Redesigning a nanobody against an EthD domain-containing protein

The target, an EthD domain-containing protein from Coleophoma (possibly one domain of it): MGVQMVVTIWRKDGMSREEFIDYWTKIHAPKLMNSVPALKKYVTKYTQHPLKSVETTSSEEPDGVAVFTADSKEDLDMVFQSKEFFEHVAPDNENYVKEMKTIILSDDEMVTVYERDPK

The starting nanobody: QVQLVESGGGSVQAGGSLRLSCAASGSTLSSYVMGWFRQAPGKEREGVAALFARGGNTYYADSVKGRFTVSLDNAKNTVYLQMNSLKPEDTALYYCAAGSAYLWNPFRPSQYDYWGQGTQVTVSA

Backbone model:
């Protein structure tokens, strides 16, 4: 029925996890929501998952996960390949991101192992 | 799996032109971001140009803007880099790369999943 784009994010060197979470949630996300008109048209849900409760001493551990839900991969393309994204949002990643890794999960390829009622 | 093969490299005098080709097999390029990168001896690999196949959007490093043009021929499943007004500082091994449409910086090599073997471009003064 749809797809999820799952983005794993590592914070920029020299930034504390708390500084990363503040920038990501309070600066970056509003910039994305306000600068990319296609987002509200094609993305049905956008969630951020900070890992602030996880103690880490290694820069190899991720600091957050973003999830974008859409009806199709093509709908995600309308957002993340848009001119507005690359003009306004992608450059902002340089202020707080060391690295990102993206995967796409599709409901068509989902295998349900267990699911509790009701449906 | 995408296999990428570059061709069209060679030697040229400053001010000259070359067209690089990147033929893809194993999958169509219609949902990929295609990148051109270059690496001069002793330097890190740097992004030169990128093309988002679906929307047709193109992006260029400042050092090549106005001189280089990236394009896609869907029928031939081939990406081109037209290089005009070449300078000695353009001398490098040039690579074609393909990556997910969801990359955040088209000029970062780590954003790309598939790479060609490279083709040498040498520009003499």
């Amino acid at each position: 029925m749809g797809v999820q784009m799952v983005v794993t994010i590592w914070r920029k060197d020299g930034m504390s996890r708390e500084e990363f979470i503040d920038y990501w949630t309070k600066i970056h996300a509003p910039k994305l929501m306000n600068s990319v008109p296609a987002l509200k048209k094609y993305v049905t849900k956008y969630t951020q998952h900070p890992l602030k409760s996880v103690e880490t001493t290694s820069s190899e551990e991720p600091d957050g996960v973003a999830v974008f839900t859409a009806d199709s991969k093509e709908d995600l393309d309308m957002v993340f390949q848009s001119k507005e994204f690359f003009e306004h949002v992608a450059p902002d990643n340089e202020n707080y991101v060391k690295e990102m890794k993206t995967i796409i999960l599709s409901d068509d390829e989902m295998v349900t192992v267990y699911e509790r009622d009701p449906k | 799996q995408v296999q990428l093969v570059e061709s069209g490299g060679g030697s040229v005098q400053a001010g000259g032109s070359l067209r690089l080709s990147c033929a893809a097999s194993g999958s169509t390029l219609s949902s990929y971001v295609m990148g051109w990168f270059r690496q001069a001896p002793g330097k890190e690999r740097e992004g030169v140009a990128a093309l988002f196949a679906r929307g047709g959007n193109t992006y260029y490093a400042d050092s090549v803007k106005g001189r280089f043009t990236v394009s896609l021929d869907n029928a031939k499943n081939t990406v081109y880099l037209q290089m005009n007004s070449l300078k000695p500082e353009d001398t490098a091994l040039y690579y074609c790369a393909a990556g997910s449409a969801y990359l955040w910086n088209p000029f970062r090599p780590s954003q790309y999943d598939y790479w060609g073997q490279g083709t040498q471009v040498t520009v003499s003064a």

The site combines a helical face of the target, including Asp77, Gln81, Phe86 and Glu94, with strand residues such as Met5, Met100, Thr102 and Ile104. The nanobody's CDR2 loop lies against target Asp77, Gln81 and Phe86, while CDR3 reaches the strands and makes polar contacts with target Glu94. Every structure and every effect on binding described here is computed, not measured.

Residues are numbered sequentially along each chain, not by an antibody scheme. All mutations are in the binder, and each design is built from and compared with the working design, the best so far.

1. F52W + Y102F exchanges two aromatic residues. Binder Phe52 rests against target Gln81 and Phe86, while binder Tyr102 contacts target Met5, Leu76, Phe80, Thr102 and Ile104 and hydrogen-bonds to Asp77. The pair is predicted to be harmless but offers no gain, so the starting nanobody stays. Both new rings keep similar neighbors, although Phe102 lacks the hydroxyl to bond with target Asp77. That bond appears dispensable.

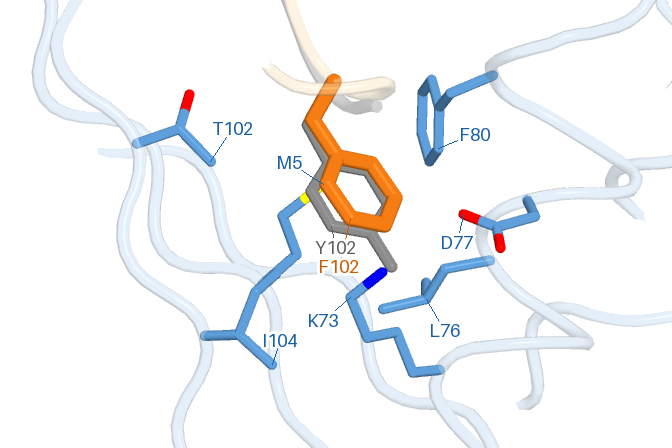
Y102F near target Met5, Asp77 and Phe80, with the old side chain in gray, the new one in orange and target residues in blue. Here and below, any dashes link polar atoms that lie close in one sampled model; a bond that most other predictions lack is treated as absent in the text.

2. In G55H + Y102S, a glycine that grazes target Gln81 gains a side chain, and the ring lying against target Met5 and Phe80 is removed. By the model, this design is about as likely to bind, and it is not kept. His55 contacts target Met78, Gln81 and Ser82 and hydrogen-bonds to the backbone of Asp77 and Met78, while Ser102 touches target Phe86. Gains in CDR2 may offset losses in CDR3, or the tyrosine may contribute little.

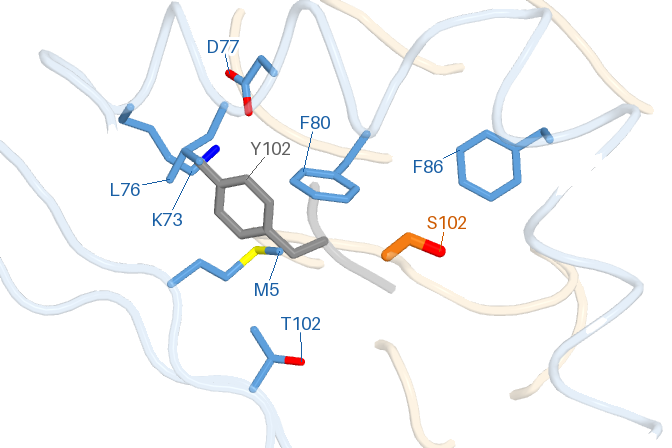
Y102S with target Met5, Asp77, Phe80 and Phe86.

3. F52Y + Y102I adds a hydroxyl to the ring beside target Gln81 and Phe86 and puts a branched aliphatic residue in place of the tyrosine bonded to target Asp77. The result is computed to be strongly favorable and becomes the working design. Tyr52 keeps the same partners, and Ile102 only brushes target Phe80. Elsewhere, the backbone of binder Ser31 now bonds to target Lys73 and Gln81, and binder Val33 meets Gln81 too. Removing the ring at 102 may let CDR1 settle closer, though neither mutation is tested alone.

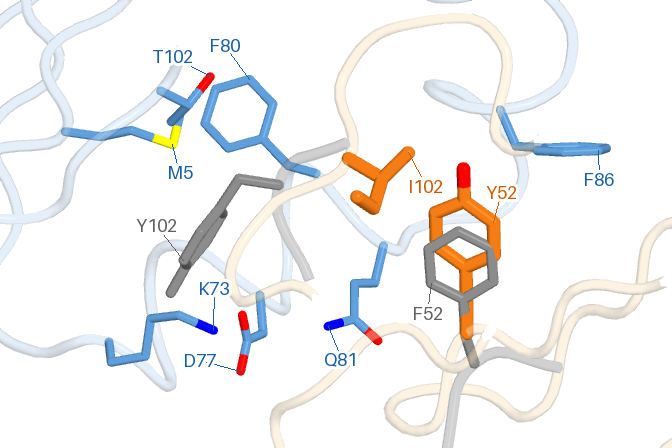
Y102I and F52Y among target Lys73, Asp77, Phe80, Gln81 and Phe86.

4. Y59W + I102G enlarges a ring resting on target Phe86 and removes the side chain that brushes target Phe80. The combination is predicted to be very harmful and is dropped. Trp59 adds contact with target Lys83, but binder Ser31 and Ser100 lose their backbone bonds to target Lys73. A looser CDR3 or the bulkier ring could be disturbing the fit.

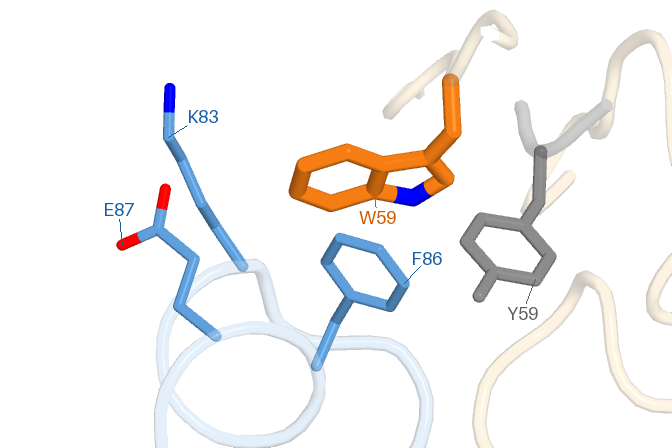
Y59W beside target Lys83, Phe86 and Glu87.

5. Y52S, on its own, removes the ring that lies against target Gln81 and Phe86. The model makes this design less likely to bind, so tyrosine stays. Ser52 hydrogen-bonds to target Gln81, but in this setting the bond apparently does not repay the lost packing.

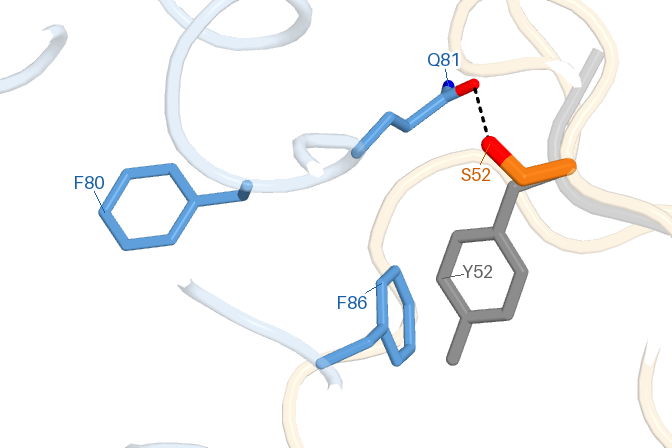
Y52S with target Phe80, Gln81 and Phe86.

6. S100D + N105Y changes a serine whose backbone bonds to target Lys73 and an asparagine that now scarcely reaches target Glu94. The pair is computed to be unfavorable and is set aside. Asp100 keeps the bond and touches target Ile104, Tyr105 remains marginal, and binder Arg54 gains a salt bridge to target Asp77. These contacts do not explain the decline.

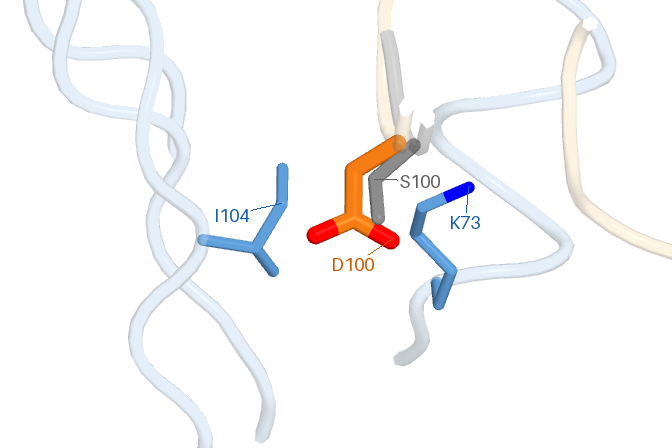
S100D next to target Lys73 and Ile104.

7. V33E + L103Q makes two hydrophobic positions polar. Binder Val33 touches target Gln81, and binder Leu103 sits in a patch of target Met5, Val7, Phe80, Phe85 and Met100, with its backbone bonded to Asn93. The change is predicted to be harmful and is not kept. Gln103 retains the backbone bond and part of the patch. Glu33 bonds to target Gln81 but lies near the negative Asp77. Repulsion may help explain why binder Ser31 and Ala53 lose their backbone bonds to the target.

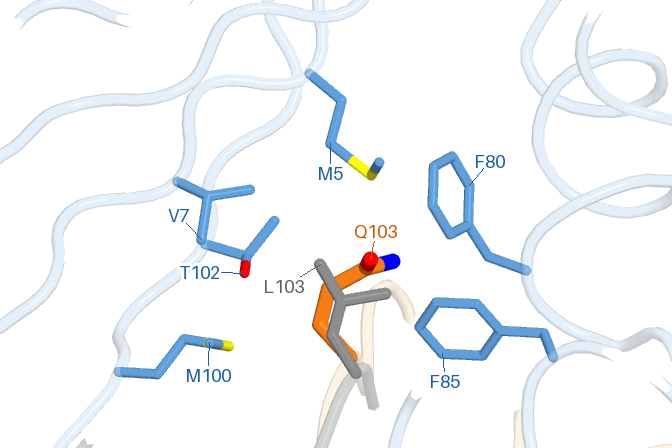
L103Q among target Met5, Val7, Phe80, Phe85 and Met100.

8. Y32N + Y59Q replaces two tyrosines with amides, the first at the fringe of target Gln81 and the second against target Phe86. The computed effect is neutral, leaving the working design unchanged. Asn32 stays peripheral and Gln59 still meets target Phe86, suggesting that neither ring is essential here.

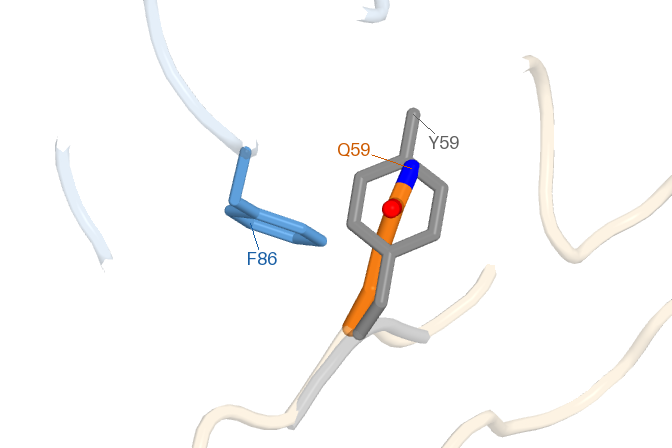
Y59Q beside target Phe86.

9. S31Y + L103P alters the serine whose backbone bonds to target Lys73 and Gln81, along with the leucine in the target's hydrophobic patch. This design is far less likely to bind, by the model, and is discarded. Tyr31 makes no lasting contact, and Pro103 only skims target Phe85. Proline restricts the backbone and has no amide hydrogen, which could explain the lost bond to target Asn93, but the losses in CDR1 may matter as much.

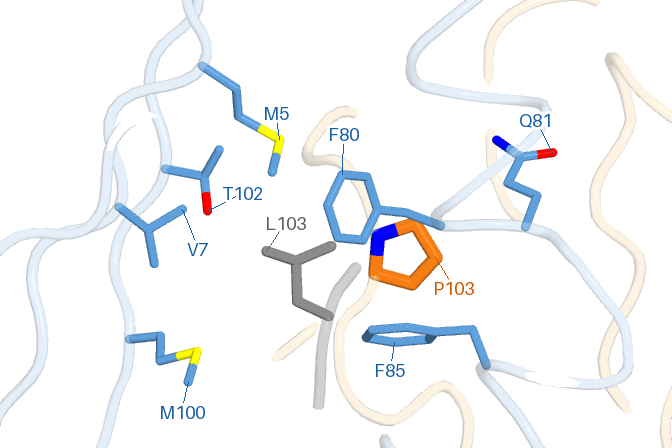
L103P with target Met5, Phe80, Phe85 and Met100.

10. G55L adds a hydrophobic side chain at a CDR2 position that has no consistent target contact in the working design. The mutation is predicted to be helpful and is carried forward. Leu55 lies against target Met78 and Gln81, with a backbone bond to the latter, and binder Arg54 forms a salt bridge with target Asp77. Covering the nonpolar methionine and pairing these charges probably outweigh the losses, which include the contact between binder Tyr52 and target Phe86.

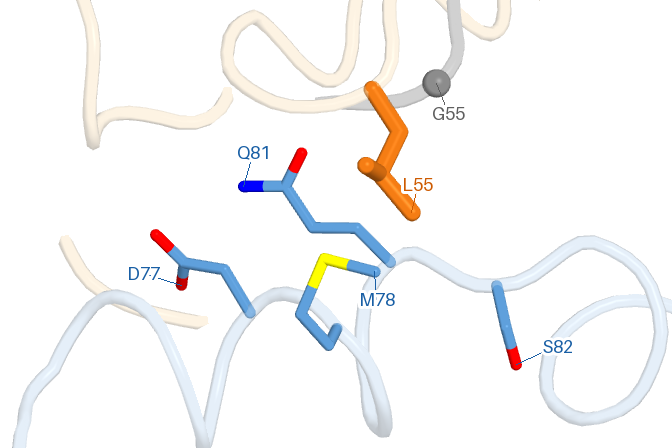
G55L near target Asp77, Met78, Gln81 and Ser82.

11. Y52S + L103G trims a tyrosine that now rests only on target Gln81 and a leucine that contacts target Met5, Phe80 and Phe85. Together they are computed to be favorable, and both enter the working design. Ser52 touches and hydrogen-bonds to target Gln81, Gly103 keeps the backbone bond to target Asn93, and binder Ala101 gains contact with target Thr102 and Ile104. Since Y52S alone is unfavorable in design 5, glycine may supply the benefit by letting CDR3 reseat. The serine may also cost less now that there is no contact with target Phe86 to lose.

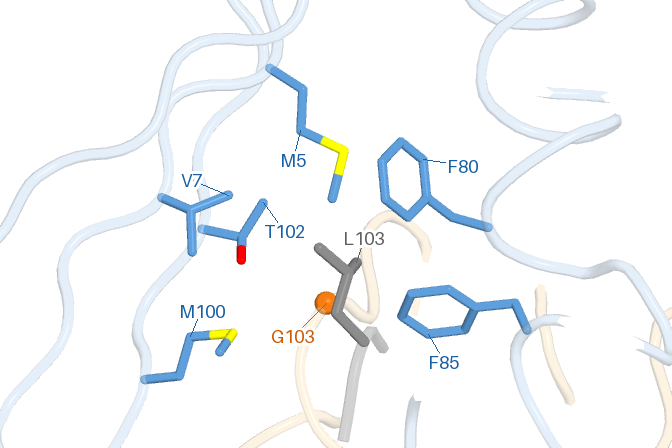
L103G with target Met5, Phe80, Phe85 and Thr102.

12. S100N + G103E changes two residues that hydrogen-bond through their backbones, to target Lys73 and Asn93 respectively. The model rates the design much less likely to bind, and it is dropped. Asn100 keeps its bond, whereas Glu103 loses its own and extends toward target Met5, Val7, Phe80 and Thr102. Placing a carboxylate among mostly nonpolar groups is a likely cost.

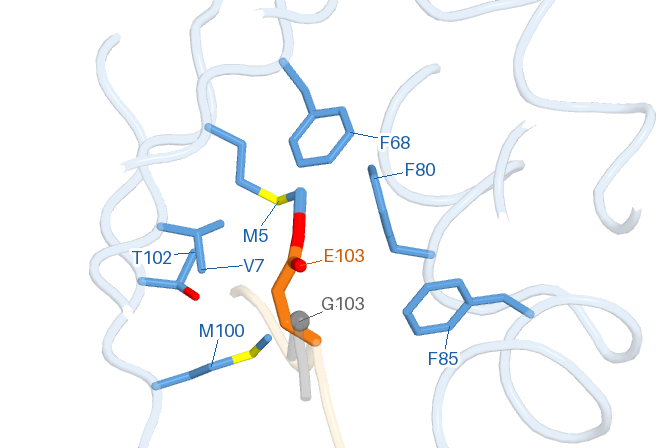
G103E among target Met5, Val7, Phe80 and Thr102.

13. N57D + S110Y replaces an asparagine bonded to the backbone of target Gln81 and a serine bonded to target Glu99. Predicted to be very harmful, the pair is not adopted. Asp57 moves to target Lys83, Tyr110 finds no stable partner, and binder Trp104 loses its backbone bond to target Asn93. Aspartate lacks asparagine's side-chain hydrogen donor, and tyrosine holds its hydroxyl much farther out than serine, so either could upset the polar contacts.

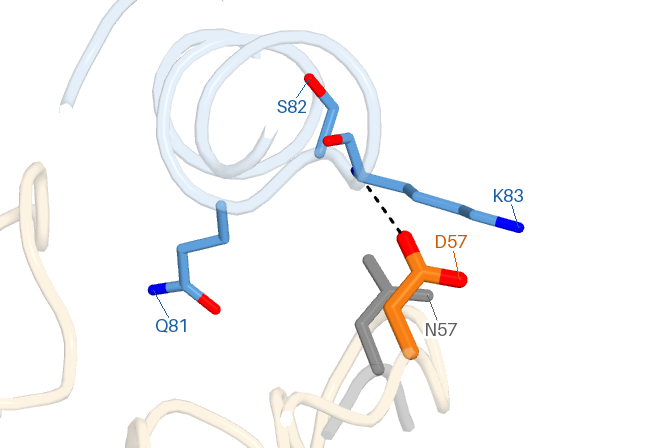
N57D beside target Gln81, Ser82 and Lys83.

14. S52L + G103L puts leucine in place of both the serine bonded to target Gln81 and the glycine bonded to target Asn93. The outcome is computed to be strongly unfavorable, so the small residues stay. Leu52 reaches target Phe86 and Leu103 refills the hydrophobic patch. However, binder positions 31 and 52 lose hydrogen bonds to target Gln81, and binder Trp104 loses its bond to target Asn93. The added packing seems to come at the expense of how the loops sit.

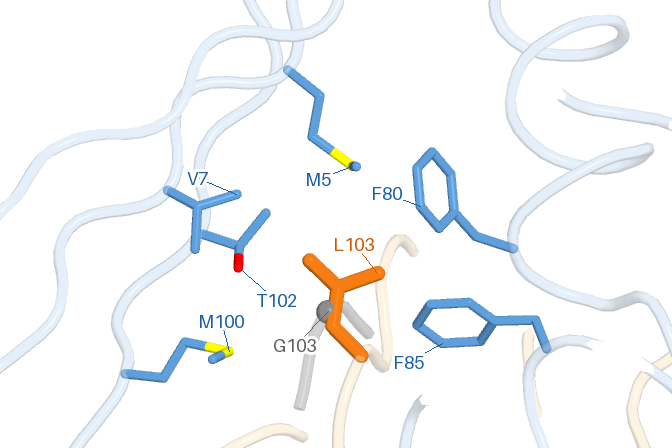
G103L with target Met5, Val7, Phe80, Phe85 and Met100.

15. Y59V + W104D removes two aromatic side chains. Binder Tyr59 contacts target Lys83 and Phe86 and bonds to the backbone of Ser82 and Lys83. Binder Trp104 spreads over target Asn93, Glu94 and Val97 through Met100. The pair is predicted to be harmful and is rejected. Val59 keeps only target Phe86, while Asp104 bonds to target Asn93 and touches Met100 but sits near the like charge of Glu94. Lost surface and repulsion probably both contribute.

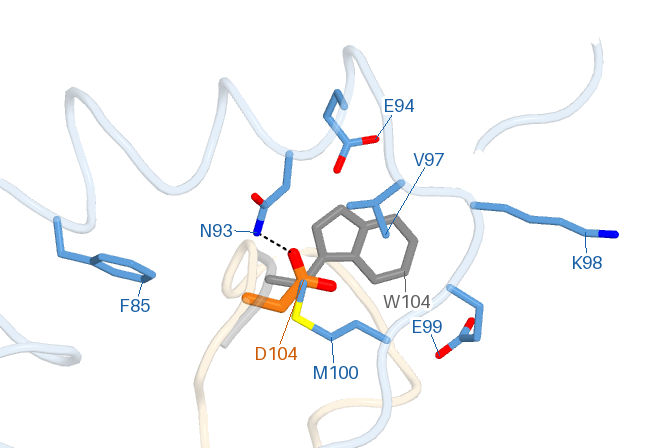
W104D near target Asn93, Glu94, Val97 and Met100.

16. A101G + G103R removes the methyl group against target Thr102 and Ile104 and adds a long, positive side chain where the backbone bonds to target Asn93. By the model, binding is much less likely, and the working design stands. Arg103 enters the hydrophobic patch, the nanobody shifts, and binder positions 103 and 104 lose their backbone bonds to target Asn93. The patch probably accommodates charge poorly, although the lost methyl may also count.

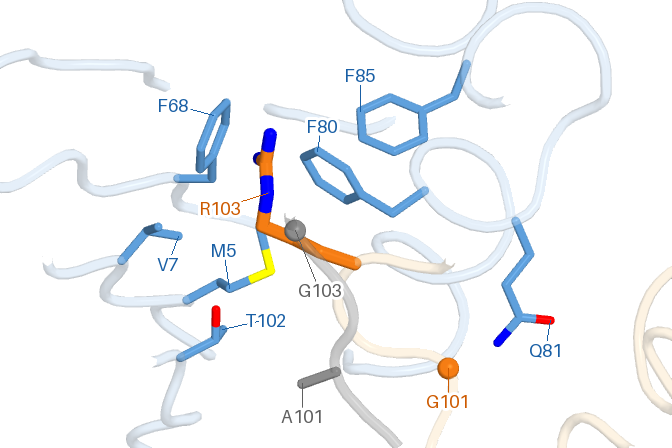
G103R and A101G with target Met5, Phe80, Gln81, Phe85 and Thr102.

17. Y59N + A101E shortens the tyrosine that bonds to the backbone of target Ser82 and Lys83 and puts an acid in place of the alanine against target Thr102 and Ile104. This design is computed to be highly unfavorable and is not kept. Asn59 bonds to the backbone of target Phe86 instead, and Glu101 touches only target Thr102. Binder Gly103 and Trp104 lose bonds to target Asn93 and Glu94 respectively, suggesting that the changes displace CDR3.

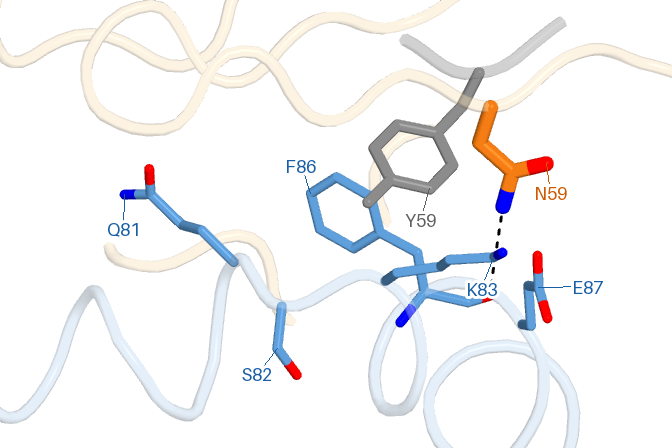
Y59N beside target Ser82, Lys83 and Phe86.

The best overall is design 11, which differs from the start by F52S + G55L + Y102I + L103G. By the model it is far more likely to bind than the starting nanobody, and its interface is predicted with confidence.

Its sequence: QVQLVESGGGSVQAGGSLRLSCAASGSTLSSYVMGWFRQAPGKEREGVAALSARLGNTYYADSVKGRFTVSLDNAKNTVYLQMNSLKPEDTALYYCAAGSAIGWNPFRPSQYDYWGQGTQVTVSA

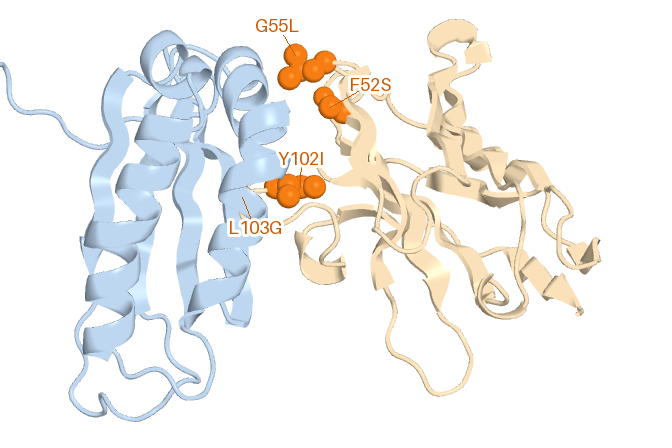
The whole final complex, with the target in pale blue, the binder in pale orange and the side chains that differ from the start as orange spheres.

On the target's helical face, the predictions favor a binder that surrounds Gln81 with hydrogen bonds, here from binder Ser52, Asn57 and the backbone of Ser31, with nonpolar Val33 alongside. Serine at 52 is favored only in the company of binder Leu55 and Gly103. Leucine at 55, covering target Met78, is the one mutation predicted to help when made alone. Nearby, binder Arg54 pairs with target Asp77, and binder Tyr59 both rests on target Phe86 and bonds to the neighboring backbone, although glutamine is tolerated there in an earlier setting.

In CDR3, the predictions favor small residues at 101 and 103, isoleucine at 102 and a broad aromatic at 104. This arrangement allows backbone bonds to target Asn93, while binder Trp104, Asn105 and Arg108 engage target Glu94 and binder Ser110 reaches target Glu99. The features to avoid are inferred from paired mutations: acids at binder positions 33 and 104, close to target Asp77 and Glu94; acids at 57 and 101; and charge or proline at 103. Filling the target's hydrophobic patch appears to matter less for predicted binding than preserving the hydrogen bonds around it.